# Fitting a nanobody to a cytochrome c domain

How does a binder hold a surface that mixes charged side chains, hydrocarbon and exposed backbone? Each calls for different chemistry, and every polar group that gives up its water needs something in return. That was the problem posed by our target, a cytochrome c domain-containing protein from Rhodothermus. Whatever we call an effect on binding here, like every structure, was predicted by computation rather than measured.

The target sequence: MLLLSLTLAACGGGSSSSTPQPSGSAAQTESGTAAQDPEALAAEIGPVKQVSLGEQIDAALAQQGEQLFNTYCTACHRLDERFIGPALRDVTKRRGPVYIMNVMLNPNGMIQRHPVMKQLVQEYGTMMTDMALSEEQARAILEYLRQVAENQ

The starting nanobody: DVQLVESGGGSVQAGGSLRLSCAASGKTSSIRTMGWFRQAPGKEREGVAAGHVKAGSTYYADSVKGRFTVSLDNAENTVYLQMNSLKPEDTALYYCAAGGSGYFPRIRPKDYDYWGQGTQVTVSS

Co-folded model of the target and the binder:
Amino acid sequence: MLLLSLTLAACGGGSSSSTPQPSGSAAQTESGTAAQDPEALAAEIGPVKQVSLGEQIDAALAQQGEQLFNTYCTACHRLDERFIGPALRDVTKRRGPVYIMNVMLNPNGMIQRHPVMKQLVQEYGTMMTDMALSEEQARAILEYLRQVAENQ
Amino acid sequence: DVQLVESGGGSVQAGGSLRLSCAASGKTSSIRTMGWFRQAPGKEREGVAAGHVKAGSTYYADSVKGRFTVSLDNAENTVYLQMNSLKPEDTALYYCAAGGSGYFPRIRPKDYDYWGQGTQVTVSS
Repeated sequence: MLLLSLTLAACGGGSSSSTPQPSGSAAQTESGTAAQDPEALAAEIGPVKQVSLGEQIDAALAQQGEQLFNTYCTACHRLDERFIGPALRDVTKRRGPVYIMNVMLNPNGMIQRHPVMKQLVQEYGTMMTDMALSEEQARAILEYLRQVAENQ
Repeated sequence: DVQLVESGGGSVQAGGSLRLSCAASGKTSSIRTMGWFRQAPGKEREGVAAGHVKAGSTYYADSVKGRFTVSLDNAENTVYLQMNSLKPEDTALYYCAAGGSGYFPRIRPKDYDYWGQGTQVTVSS
């Protein structure tokens, strides 16, 4: 039973060169290059096509999401600083809910087909692993991420 | 740059339904979110529902979730609000709004740059 597996490593799977590549010229290529809005493309790639959100944070769901975040995400992520992957406190300010859900639920498809995710893998030098989360678990994690963005 | 025109308001009995429409014209390609707000007499304007114009994700006030549905027709630059199971406390002037920020639809007025004139909804008991 190589559960171990989990050890996995969960992070750092493979890559290693986190070269500090400065380049700040953040290209703002952007205007939703005509054909593909990043959120619409995420909906085409992953299992989640849309997310229905409430105005208030569902505190019980966010508490469940926090527990799941600590179990599955902290091996590679921190809220406030880069670790193996990017900091996540402000992720809901940078990415849409469908993107975030589908990165968790189908990271391989997102890495292969989504330009934003491709660029992040190049920048961080490692790939996000499929944690076999259910849609309900990913939704709980999303609610936690919504909550922490408001605690700024 | 963007003009928003609401329609579909009216009077209905409690338990009834109405469908509001908001047509957007002008430089609509910069809009990422469209939403509905309402203001009842004596109250502050509050968010009702919003949607992302390209991805279909939605945002609802807790008081309307399950009863109201926002939908968007991007080809016609129109957002709709289907209001079911209406209650007297839903009586208000309903405004359409549009904004260009972010991919996460929100229902805060300050996130919206363009506003319609409003259409009245009255629900009688």

Residues are numbered sequentially along each chain, without an antibody numbering scheme. In the starting model, the binder's T58 in CDR2 and framework residue Y60 formed backbone hydrogen bonds with the target's V51, L53 and E55. Other CDR2 residues lay against the target's D37 and E39, while CDR3 reached the region around its R95. Each design made substitutions in the parent, meaning the best binder so far.

## 1. K54R and Y103M

The binder's K54, in CDR2, rested against the target's D37, and Y103, in CDR3, against the target's P38 and R95. With K54R and Y103M in place, the binder appeared in the prediction to match the parent, which we kept.

Arginine preserved the positive charge and the contact with D37. Methionine held on to R95 but lost P38. Either both changes were tolerated in this pose, or their effects cancelled.

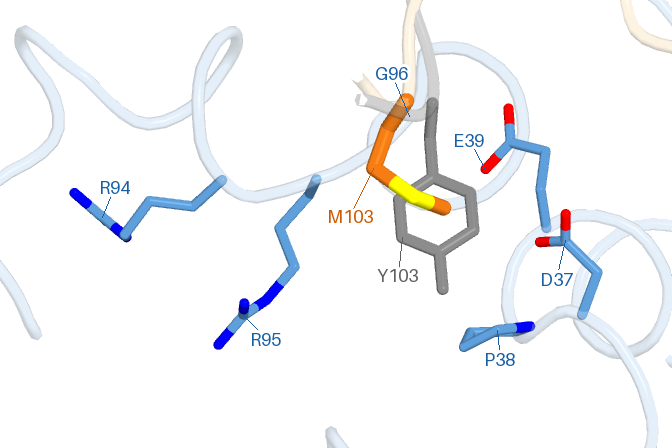
Y103M, with the old side chain in gray, the new one in orange, and target residues including P38 and R95 in blue. Each close-up shows one of several predicted models, with close polar atoms joined by dashes; the text counts only contacts that most of the models share.

## 2. H52Y and D111Y

H52, in CDR2, lay against the target's E39, while D111, in CDR3, had no lasting target contact. With H52Y and D111Y installed, the binder was predicted to prove superior, and it became the parent.

Y52 kept E39 and also reached the target's D37, packing against it and forming a hydrogen bond. The binder's Y103 gained contact with E39, though its R32 lost a salt bridge to D37. Tyrosine's longer reach plausibly helped. Y111 still made no consistent contact, but it removed a negative charge, so we could not assign the credit to one substitution.

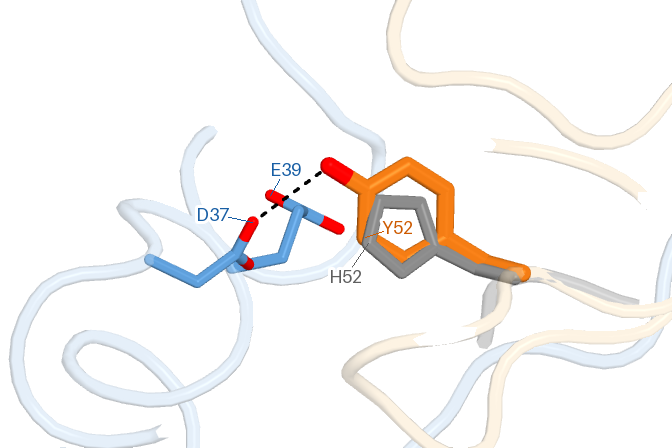
H52Y beside the target's D37 and E39.

## 3. F104G and Y111D

F104, in CDR3, nestled among the target's L53, T92, R95, G96, P97, I100 and R146, whereas Y111 had no regular partner. Together, F104G and Y111D were predicted to strongly disfavor binding, and we set them aside.

No reliable bound arrangement emerged. Glycine removes the whole ring and loosens the backbone, a likely cost at such an enclosed position, although the restored aspartate may have contributed.

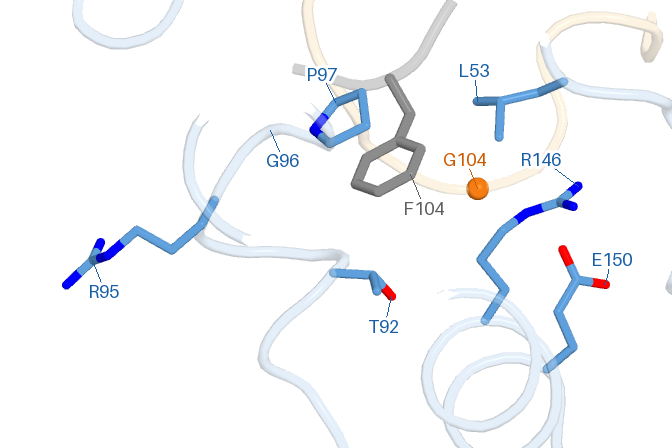
F104G overlaid on the parent's pose, near the target's L53, T92, P97 and R146.

## 4. G56N and Y103H

G56, in CDR2, only brushed the target's K49 and Q50. Y103 now lay across the target's P38, E39 and R94 through G96. With G56N and Y103H in place, the modelled binder appeared to fall far short of the parent.

The complex could not be placed with confidence. Histidine offers a smaller, more polar surface than tyrosine, and asparagine may have crowded a turn suited to glycine. Either could have been responsible.

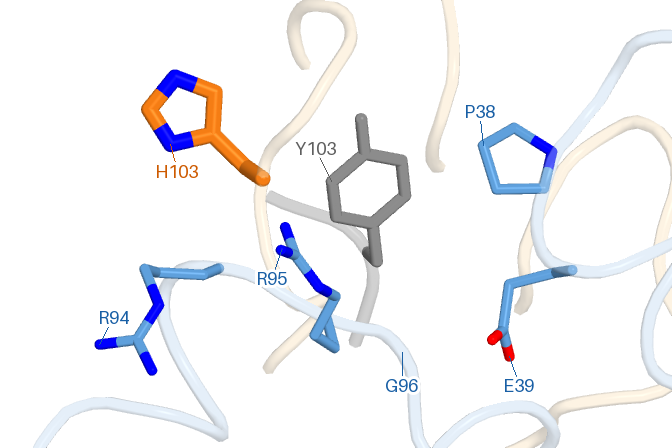
Y103H overlaid on the parent's pose, with the target's P38, E39 and R94 through G96.

## 5. S57R and Y103W

S57, in CDR2, hydrogen-bonded to the backbone of the target's V51, and Y103 covered the patch around the target's R95. With S57R and Y103W installed, the binder was expected to prove greatly inferior, so the parent stayed.

The model settled on no convincing pose. Both replacements were bulkier, and arginine could hardly reproduce the short reach of serine's hydroxyl. Crowding at either position was a reasonable guess.

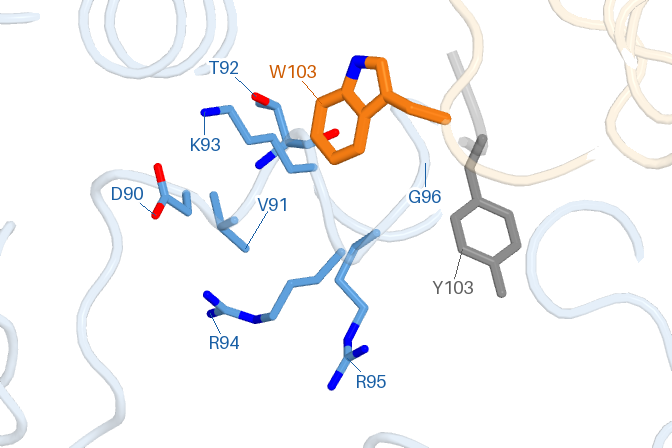
Y103W overlaid on the parent's pose, beside target residues D90 through G96.

## 6. Y59K and F104G

Y59, in CDR2, lay along the target's L53, G54 and E55 and hydrogen-bonded to its R146. F104 also touched L53 and R146. In the calculation, Y59K and F104G heavily disfavored binding and were dropped.

We obtained no trustworthy pose. Two rings had left the same patch, and lysine may have brought a positive charge near R146. Glycine at 104 had now featured in two large predicted losses, though never alone.

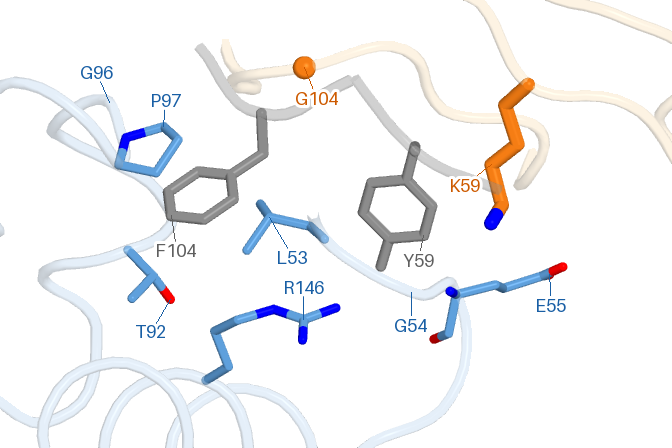
F104G and Y59K near the target's L53, G54, E55, P97 and R146.

## 7. R108F

R108, in CDR3, formed a salt bridge with the target's E150. With R108F in place, the binder appeared in the prediction to underperform the parent, which we retained.

Its placement on the target became uncertain. Phenylalanine cannot pair with a carboxylate, and its rigid ring may have fitted poorly where a flexible chain had been. This design could not distinguish charge from shape.

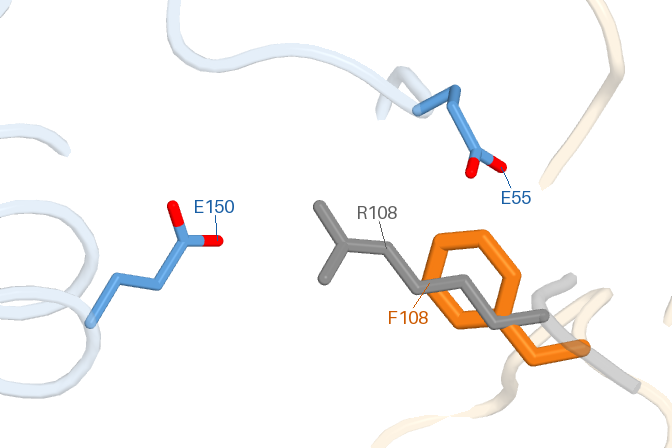
R108F with the target's E55 and E150.

## 8. R108M and Y112F

We began again from R108 and its salt bridge to the target's E150. Y112, also in CDR3, had no persistent target contact. With R108M and Y112F installed, the binder was predicted to prove superior, and both were carried forward.

M108 only grazed E150, and F112 remained without a regular partner, but the whole pose shifted. The binder's Y52 left the target's D37 and E39 for P97. Its Y103 gained packing and a backbone-to-backbone hydrogen bond with the target's K93.

The salt bridge from 108 therefore seemed dispensable in this combination. Flexible methionine may have allowed a fit that phenylalanine did not, or F112 may have reshaped the loop.

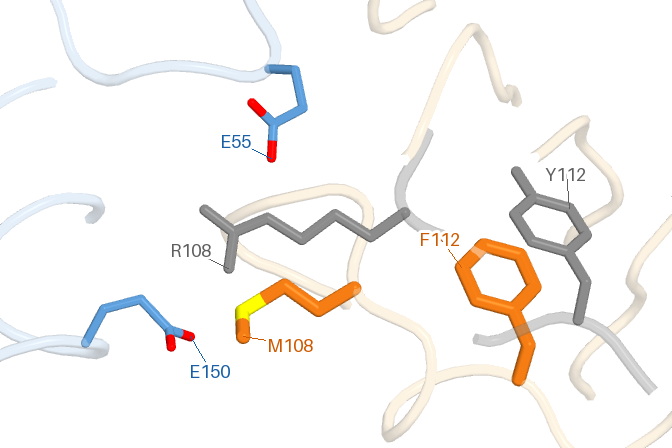
R108M and Y112F, shown with the target's E55 and E150.

## 9. K54S

In the new parent, K54 still rested against the target's D37. K54S within CDR2 was predicted to sharply disfavor binding, and lysine stayed.

No dependable complex was found. Serine is short and neutral, whereas both lysine and the arginine in design 1 were long and positive. We inferred that reach, charge or both mattered beside this acidic residue.

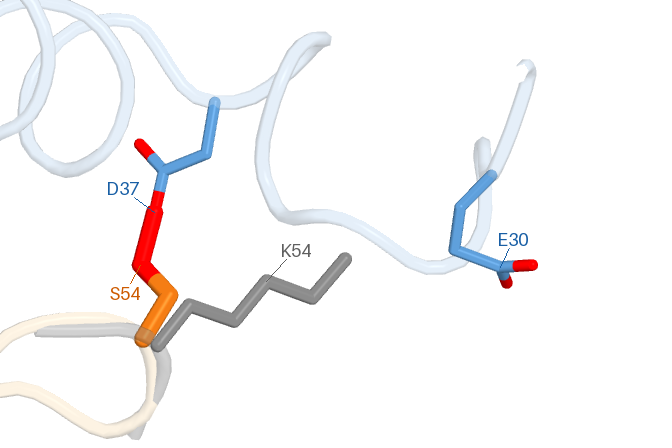
K54S with the target's E30 and D37.

## 10. F104W

Since the shift, F104 had made only a glancing contact with the target's T92. With F104W in place, the modelled binder appeared to underperform the parent by a wide margin and was discarded.

It had no well-defined pose. So slight a contact did not explain the loss, but the larger indole may have been hard to accommodate in this loop conformation.

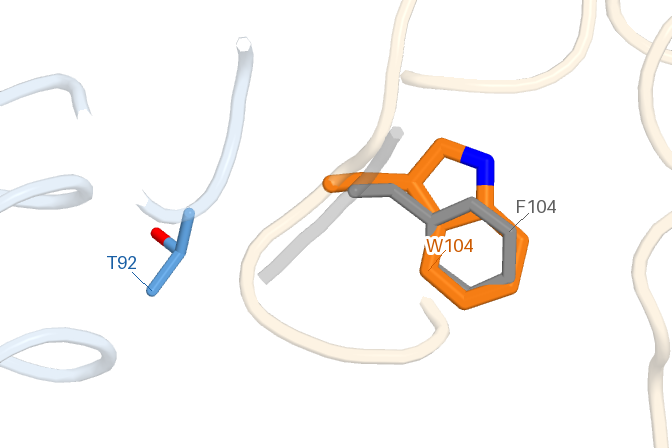
F104W near the target's T92.

## 11. F104L

The same F104, just skimming the target's T92, was next changed to leucine. With F104L installed, the binder was expected to prove superior, and it became the parent.

L104 likewise only skimmed T92, and the neighboring P105 lost packing against the target's R146 and E150. The contacts offered no explanation for the gain. Taken with tryptophan and, more tentatively, glycine, the result suggested a preference for a medium-sized hydrophobic side chain.

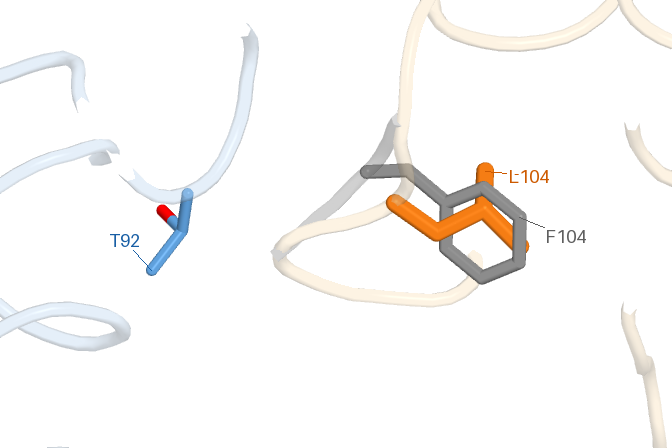
F104L near the target's T92.

## 12. Y52M and S57D

Y52 lay against the target's P97, while S57 touched the target's V51 and hydrogen-bonded to its backbone. Y52M and S57D together were computed to strongly disfavor binding, leaving the parent unchanged.

No credible pose remained. Methionine gave up the flat ring that suits packing against proline, and aspartate replaced a hydrogen-bond donor with a charged acceptor. Either loss could have accounted for the result.

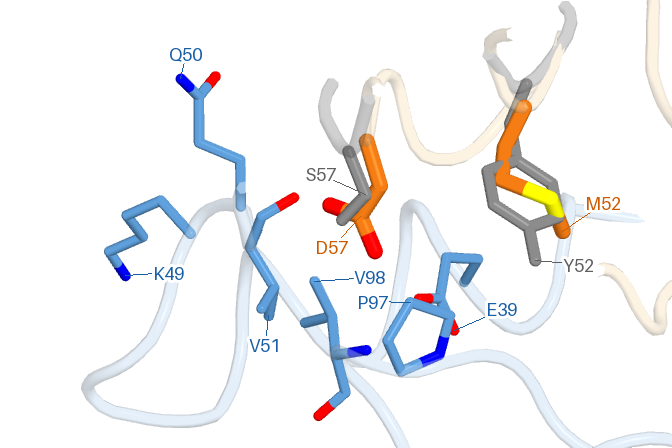
S57D and Y52M overlaid on the parent's pose, with target residues including V51 and P97.

## 13. Y103F

Y103 stretched along the target's K93 through G96, with its backbone hydrogen-bonded to that of K93. With Y103F in place, the binder appeared in the prediction to fall well below the parent, so we kept tyrosine.

F103 packed against the same residues, but the backbone bond disappeared. Since the missing hydroxyl had not formed that bond, its role was probably indirect, perhaps in positioning the loop. Methionine had been tolerated here alongside K54R, so the need for tyrosine may have been specific to the shifted pose.

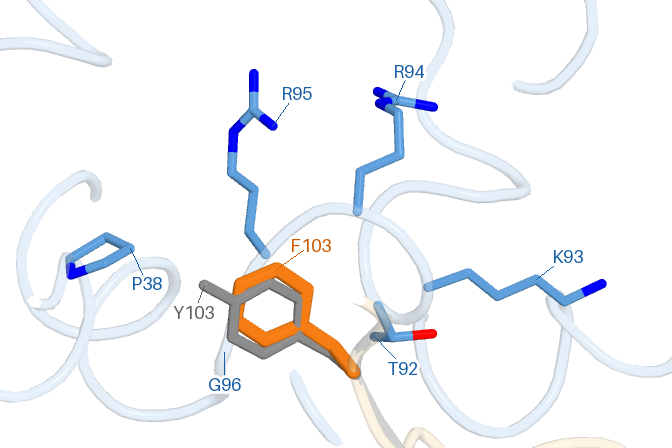
Y103F beside the target's P38 and T92 through G96.

## 14. Y59F

Y59 now packed only against the target's L53. With Y59F installed, the binder was predicted to prove inferior, and the substitution was not kept.

F59 retained L53, yet the binder's Y103 lost its backbone bond to the target's K93. Removing a hydroxyl in CDR2 may have subtly changed how CDR3 sat, though the contacts did not show how.

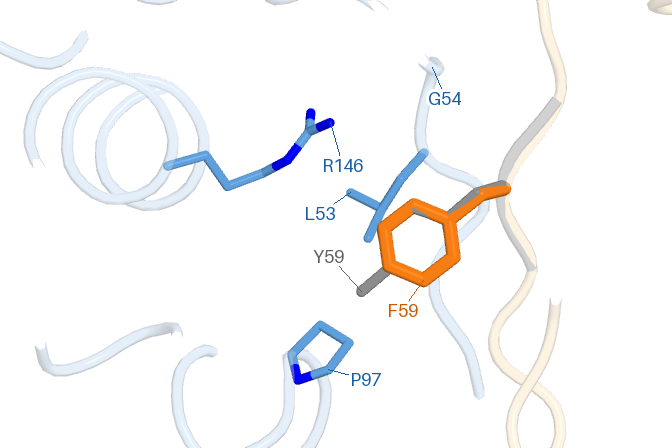
Y59F with the target's L53, G54, P97 and R146.

## 15. Y59I and Y103A

Y59 rested on the target's L53, and Y103 supplied the packing along K93 through G96 and the backbone bond to K93. In the model, Y59I and Y103A greatly disfavored binding, and the parent stood.

I59 touched the target's L53, G54 and E55, but A103 kept only packing against K93. Elsewhere, the binder's R106 gained a salt bridge to the target's E150 while its K110 lost one. The contacts gained evidently did not make up for losing two tyrosines, each of which had already resisted a milder change.

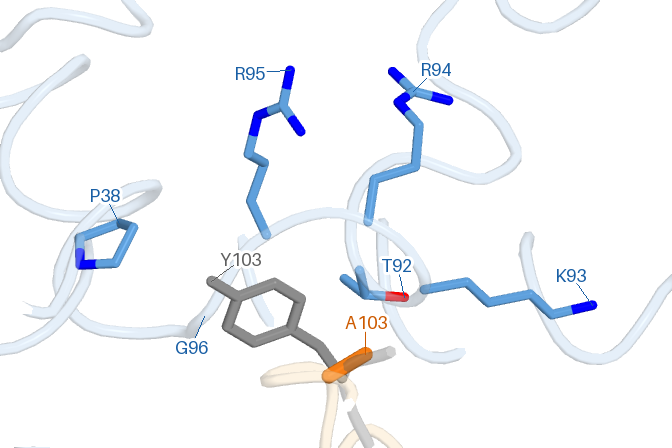
Y103A beside the target's P38 and T92 through G96.

## What this target asked of a binder

Design 11 was the best overall, carrying H52Y, F104L, R108M, D111Y and Y112F. Its predicted binding was far better than that of the starting nanobody, although confidence in the interface was only moderate.

Its sequence: DVQLVESGGGSVQAGGSLRLSCAASGKTSSIRTMGWFRQAPGKEREGVAAGYVKAGSTYYADSVKGRFTVSLDNAENTVYLQMNSLKPEDTALYYCAAGGSGYLPRIMPKYFDYWGQGTQVTVSS

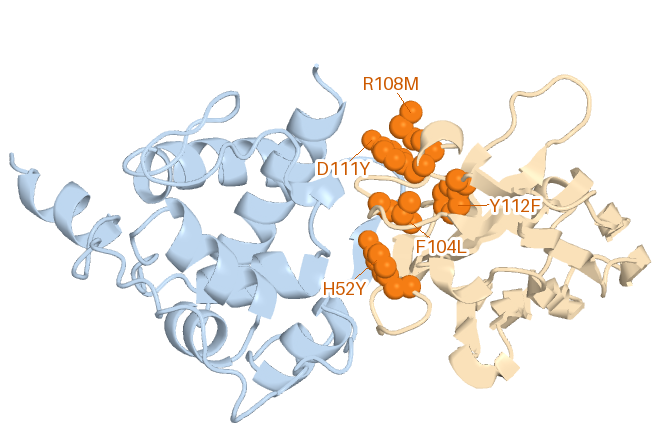
The final complex, with the target in pale blue, the binder in pale orange, and side chains that differ from the start as orange spheres.

The predictions favored a binder whose T58 and Y60 paired with the target's backbone at V51, L53 and E55, with a small hydrogen-bonding serine at 57 alongside. They favored tyrosine at 103 against the target's K93 through G96, at 59 against L53 and, less certainly, at 52 against P97. The target's acidic residues were met by long, positive side chains: K54 at D37, R106 at E55 and K110 at E150. The binder's Y111 also came to hydrogen-bond with E150, while its P105 packed against the target's T92, K93 and A149.

Leucine was preferred at binder position 104, and methionine at 108 was favored when paired with F112. In the shifted pose, the predictions argued against shortening K54 to serine, enlarging 104 to tryptophan, or removing the hydroxyl from Y59 or Y103. Phenylalanine at 108 was disfavored in the earlier pose, while glycine at 104 and charged residues at 57 remained suspect, having been tried only alongside other substitutions.